# Substitutions in a nanobody directed at a HicB-like antitoxin

The target was a HicB-like antitoxin of toxin-antitoxin system domain-containing protein from Pseudomonadota.

Target sequence: MIYPIVIETGSETRAFSVIVPDLPGCFSAGDTFDESVNCAAEAITSWIEEAIENGQNVPFPSSLDQLRAGSEWIGPDWIWGFVAVNPALFDESVERIKITLPRRILARLDRRARKENETRSGMIAKLALTV

Starting nanobody, numbered sequentially along the chain: QVQLQESGGGLVQPGGSLRLSCAASGSISRHNMMGWYRQTPGNQRELVATITSGGLKYYADSLKGRFTISRENAENTVYLQMNSLKPEDTAIYYCKYQEELSRSGWSKYWGQGTQVTVSS

The predicted pose of the binder on its target:
């Protein structure tokens, strides 16, 4: 799944800023073009995961032509790009896995799960969302 | 840690104008986005407008042309100029500060909200 992005070109005194027109409030930035684009993929992933956790619909990507036709982001200060997002983010099906952990690490995981009123699997999922 | 101070809400007649402001203080990231969301009772917060530290603006489609967001970077203050106000603009307006994703995850801060009421 591929989302169009809009990049304001930066300078020595201004960051490169990125927004995602289809995802209201999705934002990334960087001191360089590459940094801002690399951070955009993580920002989109985080936005989608939060929306799903809150039971909200995730907007489908619009075509570039549709977004540009109605936008003020035309000209040399604006760069349009695309960020691919892993389709697995939208897959709520569960998969059984087997893992091996050092006993002391597993004990820490289980202690934290109990403190936060989570199952072991729930705690693993929660930690993955925060890394 | 970031603290947000909102002001500018109130009661206004239809067709009137209000200017909201939100000042951010504390540990302000060089790469951040500030903006305004609004909420009516029984509904989820909806985006009104955002502006990045670099000046990139985004507006909700239904509000385009009536609302203008601007930013004073030296003071880390954002403003929302609301013109031609309608009764449906009645809501609690929340300032939001969000900084770039870090190793520890997203840092997001909300203001306490300021009431805007548009009625005759």
């Amino acid at each position: 799944m591929i989302y169009p992005i809009v990049i304001e070109t930066g300078s020595e005194t201004r960051a490169f800023s990125v927004i995602v027109p289809d995802l209201p409030g999705c934002f990334s930035a960087g001191d360089t073009f590459d940094e801002s684009v690399n951070c955009a993929a993580e920002a989109i992933t985080s936005w989608i995961e939060e929306a799903i956790e809150n039971g909200q619909n995730v907007p489908f990507p619009s075509s570039l032509d549709q977004l540009r036709a109605g936008s003020e982001w035309i000209g040399p200060d604006w760069i349009w790009g695309f960020v691919a997002v892993n389709p697995a983010l939208f897959d709520e099906s569960v998969e059984r896995i087997k893992i091996t952990l050092p006993r002391r690490i597993l004990a820490r995981l289980d202690r934290r799960a109990r403190k936060e009123n989570e199952t072991r699997s729930g705690m693993i999922a929660k930690l993955a969302l925060t890394v | 840690q970031v603290q947000l101070q909102e002001s500018g809400g109130g009661l206004v007649q239809p067709g009137g104008s209000l200017r909201l402001s939100c000042a951010a203080s504390g540990s302000i990231s060089r790469h951040n986005m500030m903006g305004w969301y609004r909420q009516t009772p029984g509904n989820q917060r909806e985006l009104v407008a955002t502006i990045t530290s670099g000046g990139l603006k985004y507006y909700a489609d239904s509000l385009k042309g009536r609302f203008t967001i601007s930013r004073e970077n030296a003071e880390n203050t954002v403003y929302l100029q609301m013109n031609s106000l309608k009764p449906e603009d009645t809501a609690i307006y929340y300032c939001k500060y969000q900084e770039e994703l870090s190793r520890s995850g997203w840092s997001k801060y909300w203001g306490q909200g300021t009431q805007v009421t548009v009625s005759s």

All structures and binding outcomes described here are computational estimates, and none has been measured.

1. Gly55Arg + Lys57Met, in CDR2, left predicted binding unchanged, so the starting nanobody remained the reference. Both original residues had only grazed the target. Met57 made a backbone hydrogen bond to target Trp73, but Arg55 brought a positive charge close to target Arg14, and the nanobody's Thr52 and Trp106 each lost a hydrogen bond. Gains and losses may have canceled.

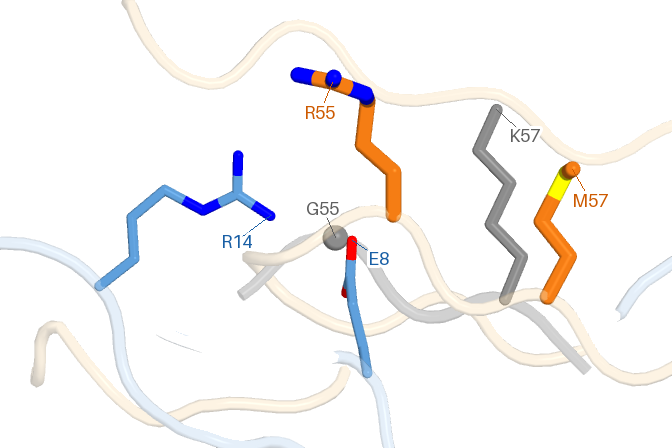
Gly55Arg + Lys57Met near target Glu8 and Arg14, with old side chains in gray, new ones in orange and target residues in blue. The close-ups each come from a single predicted structure, whose polar contacts are dashed; the text counts only contacts that most of the models share.

2. Gly55Arg + Tyr58Arg ranked worse and was dropped. Tyr58 had rested against target Ile19, Pro21, Pro24 and Trp73 and hydrogen-bonded to the Pro21 backbone. The variant could not be placed reliably on the target. Since Arg55 had been tolerated in variant 1, a charge on this nonpolar patch was the likelier problem, although Arg58 was not tested alone.

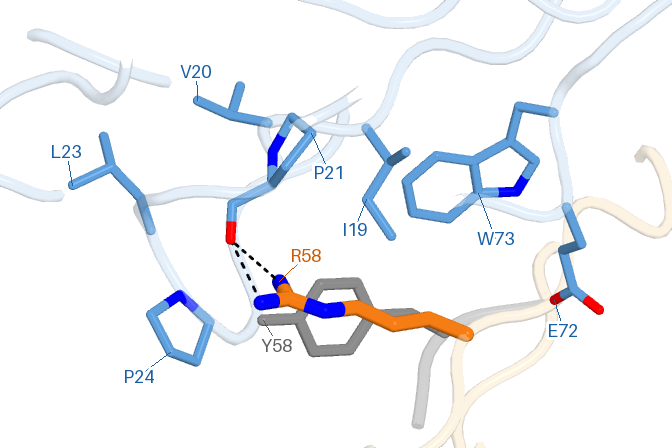
Tyr58Arg with target Ile19, Pro21, Pro24 and Trp73.

3. Ser53Arg + Glu100Arg was predicted to improve binding and became the reference. In CDR3, Glu100 had sat near the like charge of Glu35 on a target helix. Arg100 formed a salt bridge with that glutamate, lay against target Cys39 and hydrogen-bonded to the backbone of target Ala29. CDR2 position 53 made no consistent contact before or after. Turning repulsion into attraction plausibly explained the gain, though the substitutions were not separated.

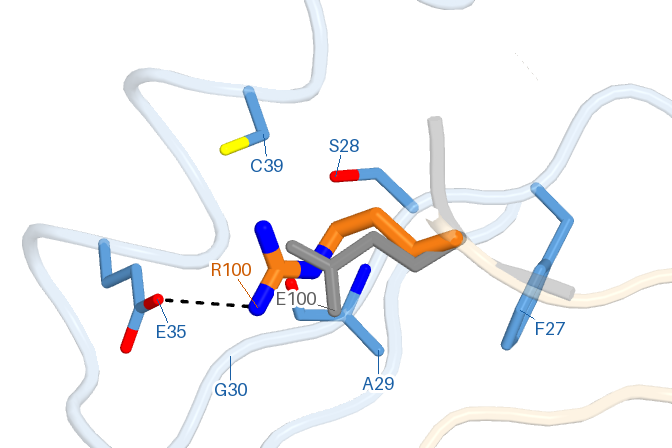
Glu100Arg with target Ala29, Glu35 and Cys39.

4. His31Lys, in CDR1, was expected to be a stronger binder and was carried forward. His31 had touched target Ala29 and Gly30 and hydrogen-bonded to target Asp31. Lysine kept the first two contacts, added target Ala15 and formed salt bridges with both Asp31 and Glu35. Its shape probably suited the site: a hydrocarbon stem to lie over small residues, and a positive tip to meet the acids beside them.

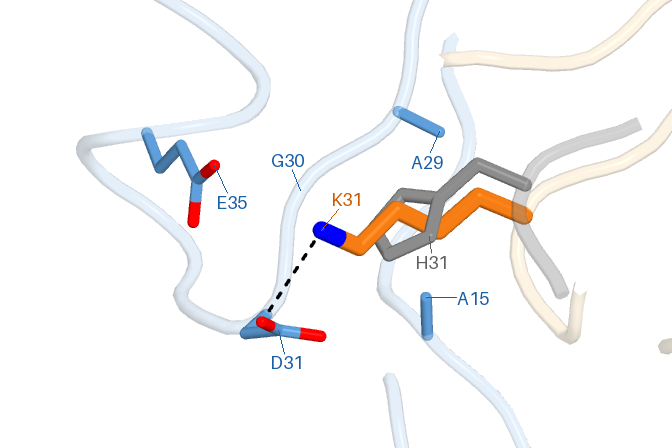
His31Lys with target Ala15, Ala29, Gly30, Asp31 and Glu35.

5. With Lys31Tyr, predicted binding was weaker, so lysine stayed. Tyrosine still covered target Ala15, Ala29 and Gly30, but it offered target Asp31 a hydrogen bond and packing in place of the two salt bridges. The nanobody's Arg100 picked up a bridge to target Glu35, apparently without making up the difference. This suggested that charge mattered more than bulk at position 31.

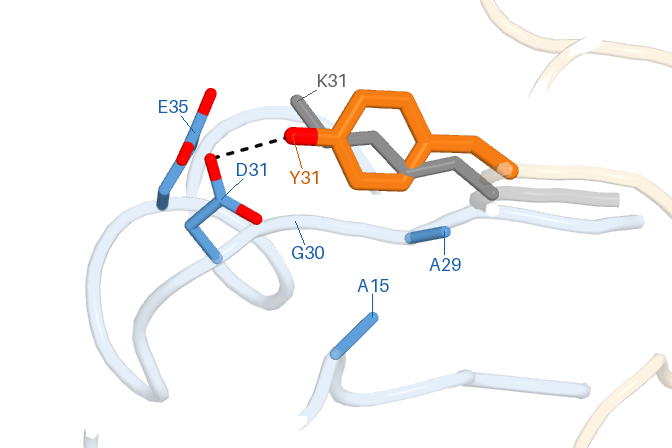
Lys31Tyr with target Ala15, Ala29, Gly30, Asp31 and Glu35.

6. Gly55Tyr ranked level with the reference and was not kept. Like the glycine, the tyrosine only brushed target Glu8 and Trp78. There was evidently room for a ring at this CDR2 position, but the ring found no substantial contact.

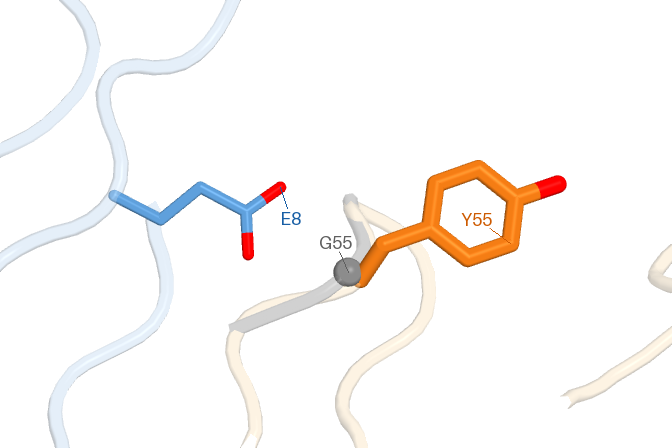
Gly55Tyr beside target Glu8.

7. Met33Arg + Tyr58Ser was predicted to impair binding severely and was discarded. Met33, in CDR1, had lain against target Gly25 and Phe27, while Tyr58 had covered the patch around target Pro21 and Pro24. No reliable bound arrangement emerged. A charge beside the phenylalanine, loss of the tyrosine ring, or both could have been responsible.

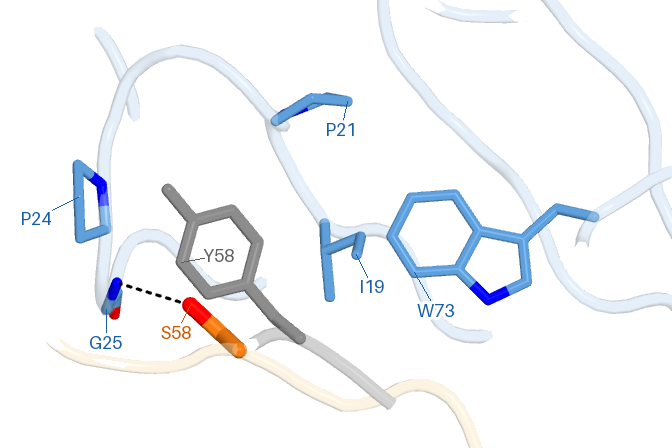
Tyr58Ser with target Ile19, Pro21, Pro24, Gly25 and Trp73.

8. Tyr58Ser alone made no appreciable difference to predicted binding, and the reference stood. Serine gave up the ring's packing and hydrogen bond, keeping only faint contact with target Ile19, Pro24 and Gly25. Meanwhile, the nanobody's Arg53 gained a hydrogen bond to the backbone of target Thr13. The well-connected tyrosine was therefore dispensable here, which pointed to Met33Arg, alone or in combination, as the trouble in variant 7.

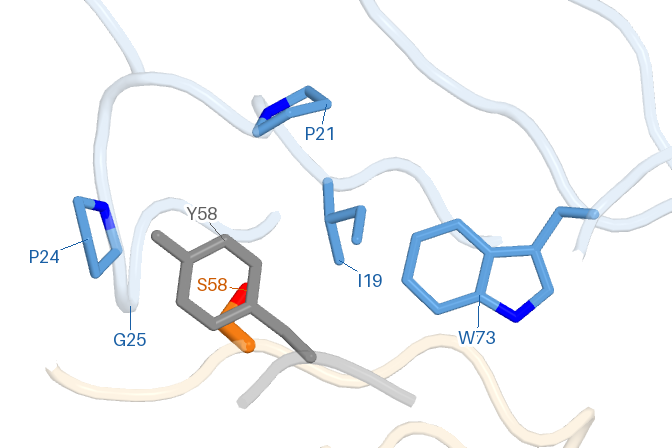
Tyr58Ser with target Ile19, Pro21, Pro24, Gly25 and Trp73.

9. Met33Val + Lys57Arg ranked about the same and was set aside. The shorter valine lost target Gly25 but still reached Phe27. Arg57 preserved the hydrogen bond to target Trp73 that Lys57 had by then acquired, unsurprisingly for a bond made through the backbone. Taken with variant 7, this suggested that position 33 could shrink if it stayed nonpolar.

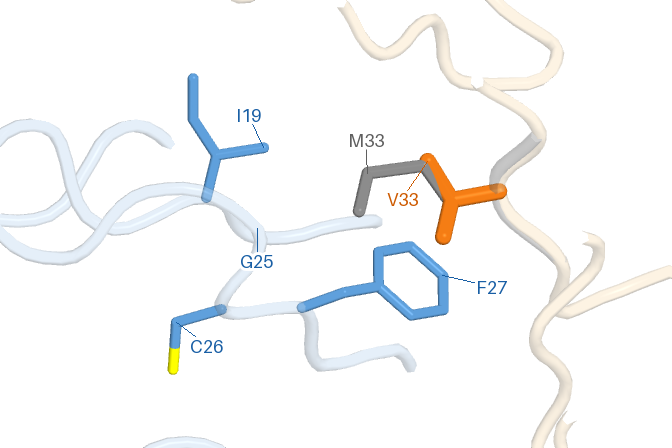
Met33Val with target Ile19, Gly25, Cys26 and Phe27.

10. For Gly55Phe + Lys57Arg, predicted binding was stronger, and the pair entered the reference. The contacts did not explain why. Phe55 skimmed target Glu8 and Trp78 as glycine had, Arg57 kept the backbone bond to target Trp73, and the nanobody's Tyr58 lost its hydrogen bond to target Pro21. Neither substitution was tested alone, so the credit belonged to the pair.

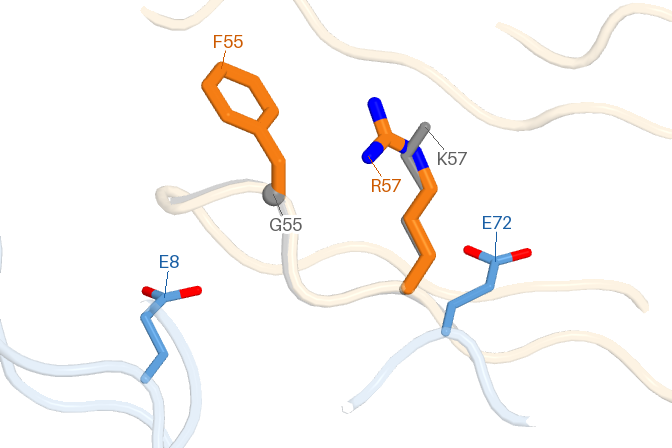
Gly55Phe + Lys57Arg with target Glu8 and Glu72.

11. Ser107Ala had no evident effect on predicted binding and was not adopted. Neither residue made a lasting contact with the target from this CDR3 position, so removing the hydroxyl probably took nothing from the interface.

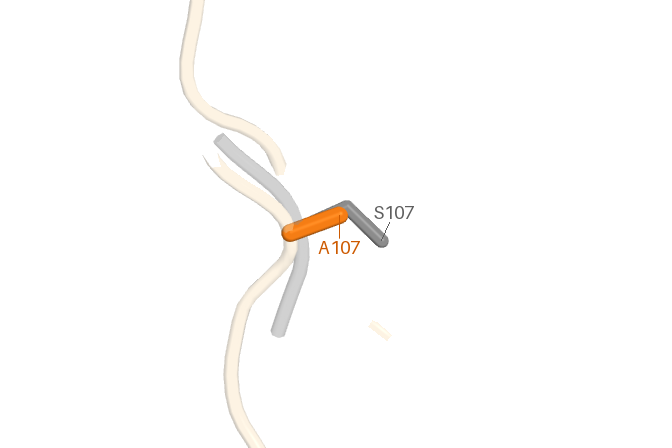
Ser107Ala, with no target residue near enough to be drawn.

12. Gly54Ala + Tyr59Asn, in CDR2, was expected to be a much weaker binder and was rejected. Gly54 had hydrogen-bonded through its backbone to Glu8 on a target strand, whereas alanine merely pressed against that residue. Asn59 turned a marginal contact with target Glu72 into a hydrogen bond, and the nanobody's Gln98 lost its bond to the target Gly25 backbone. Glycine allows close approaches and unusual backbone angles, so even an added methyl group may have disturbed the loop.

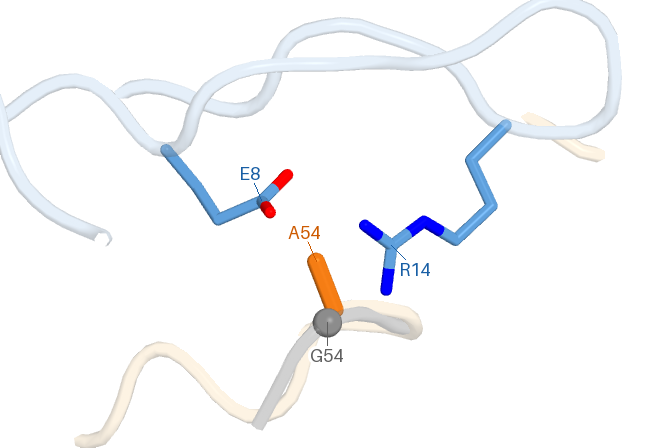
Gly54Ala with target Glu8 and Arg14.

13. Arg30Ile + Gln98Glu ranked neither better nor worse, leaving the reference in place. Arg30, in CDR1, had only loosely touched the target loop from Ser11 to Ala15 and nearby Asp31, while isoleucine settled against target Arg14. In CDR3, Glu98 exchanged the hydrogen bond to target Gly25 for contact with Phe27. Elsewhere, the nanobody's Arg53 and Trp106 gained hydrogen bonds and Lys108 lost its salt bridge to target Glu50, perhaps evening out the result.

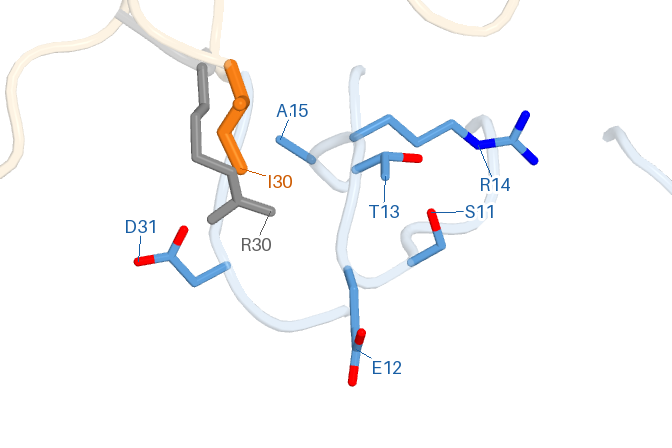
Arg30Ile with target residues Ser11 through Ala15 and Asp31.

14. Lys31Asn + Gly54His ranked far worse and was not retained. The short, neutral Asn31 lost the salt bridge to target Asp31 and the contact with Gly30, keeping only Ala29. His54 leaned on target Arg14 and gave up the backbone bond to Glu8. Neighboring contacts with target Pro24, Gly25 and Trp73 also disappeared. Either substitution could have contributed, since both sites had been altered in earlier variants that ranked worse.

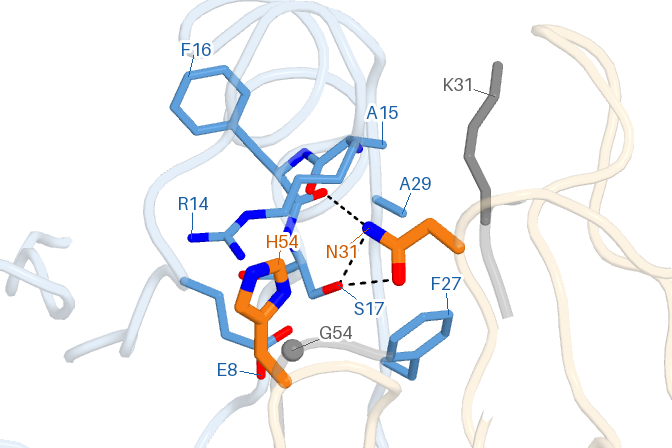
Lys31Asn + Gly54His with target Glu8, Arg14, Ala15 and Ala29.

15. Predicted binding held steady with Tyr59Asn + Arg100Lys, and the reference was unchanged. Asn59 again hydrogen-bonded to target Glu72, and its tolerance here implicated Gly54Ala in variant 12. In the reference, Arg100 touched target Cys39 and now paired with Glu42. Lys100 lay against target Ala29 and Cys39 without that bridge, suggesting that a positive charge near the acidic helix sufficed without one particular pairing.

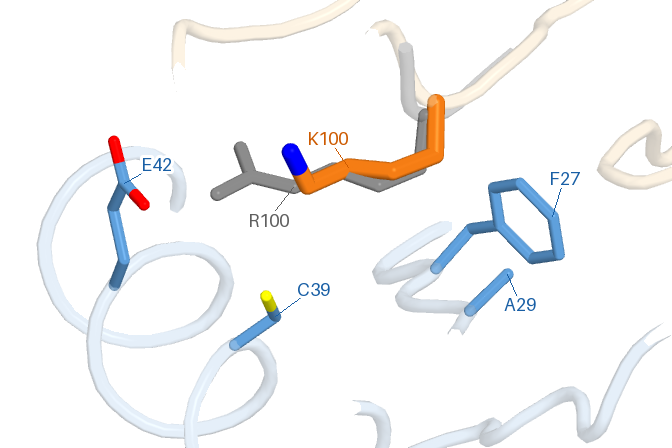
Arg100Lys with target Phe27, Ala29, Cys39 and Glu42.

16. Arg30Ile on its own ranked on a par with the reference and was not taken forward. Isoleucine made only slight contact with target Thr13, Arg14 and Ala15, much as arginine had, and the nanobody's Arg53 gained a hydrogen bond to the Thr13 backbone. The charge at position 30 appeared unnecessary, even though it had paired with target Asp31 in the starting design.

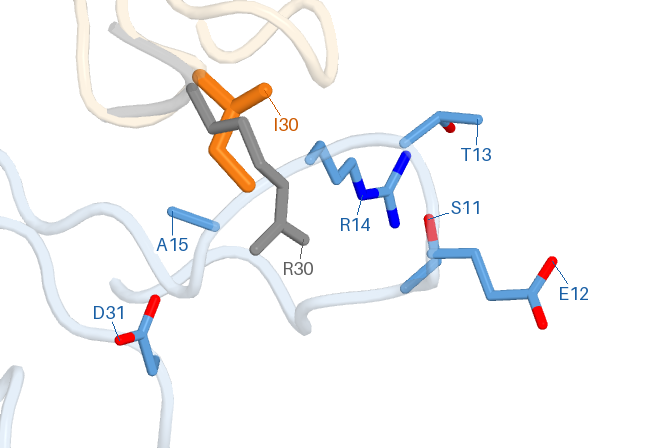
Arg30Ile with target residues Ser11 through Ala15 and Asp31.

17. Arg30Gln + Lys31Arg was expected to bind about as well as the reference and did not replace it. Gln30 sat more closely against target Thr13 and Arg14 and formed a backbone-to-backbone hydrogen bond with Ala15. Lys31 had bridged only to target Asp31 in this reference, while Arg31 also reached Glu35 and touched Ala15. The extra contacts brought no predicted gain, perhaps because lysine already supplied the useful charge.

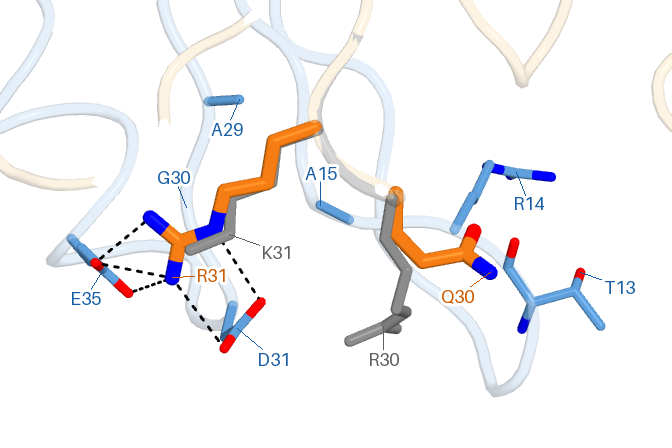
Arg30Gln + Lys31Arg with target Thr13, Arg14, Ala15, Asp31 and Glu35.

18. Lys31Arg + Phe55Leu also left the ranking essentially unchanged and was not kept. Arg31 retained the salt bridge to target Asp31 and the contacts with Ala29 and Gly30, adding Ala15. Leu55 was as marginal against target Glu8 and Trp78 as phenylalanine had been. Arginine again seemed a fair stand-in for lysine, and position 55 did not appear to need a ring.

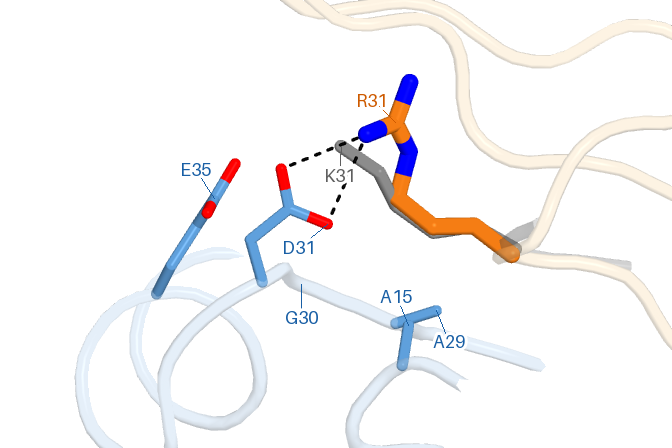
Lys31Arg with target Ala15, Ala29, Gly30, Asp31 and Glu35.

The best design overall was variant 10, which carried His31Lys + Ser53Arg + Gly55Phe + Lys57Arg + Glu100Arg. It ranked far better than the starting nanobody, and its interface was modeled with confidence.

Final sequence: QVQLQESGGGLVQPGGSLRLSCAASGSISRKNMMGWYRQTPGNQRELVATITRGFLRYYADSLKGRFTISRENAENTVYLQMNSLKPEDTAIYYCKYQERLSRSGWSKYWGQGTQVTVSS

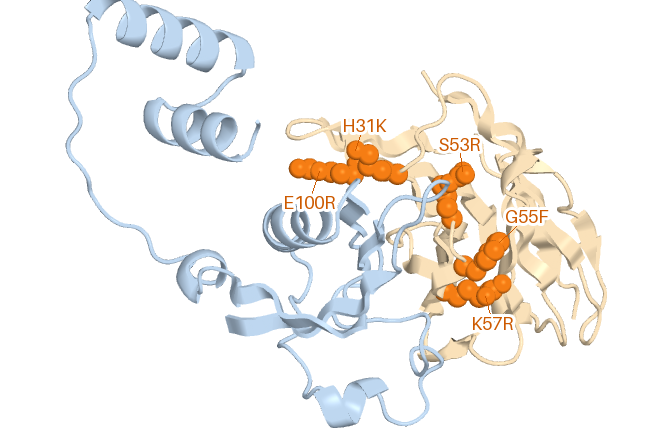
The whole final complex, with the target in pale blue, the nanobody in pale orange and side chains that differ from the start as orange spheres.

The predictions favored, above all, positive charge facing the target's acidic Asp31, Glu35 and Glu42. Nanobody position 31 did best with lysine or arginine, which could lie across target Ala29 and Gly30 and pair with Asp31. At position 100, either basic residue appeared preferable to glutamate. The models also favored glycine at 54, with its backbone bond to target Glu8, and a nonpolar residue at 33 against target Phe27. Phe55 and Arg57 helped as a pair, for reasons the contacts left unclear.

The rest of the modeled interface included nanobody residues that were never varied. Leu56 lay against target Val6, Ile19, Trp73 and Trp78, Trp106 against Phe27 and Ala43, and framework Leu47 against Pro24. Polar links ran from nanobody Thr52 to target Glu8, from Gln44 to target Asn54 and Gln56, and from Lys108 to target Glu50. Positions 30, 55, 59 and 107 were comparatively permissive, and 58 accepted serine. The predictions argued against a neutral residue at 31 and, from paired substitutions only, against an acid at 100, a side chain at 54, or arginine facing the nonpolar patches at 33 and 58.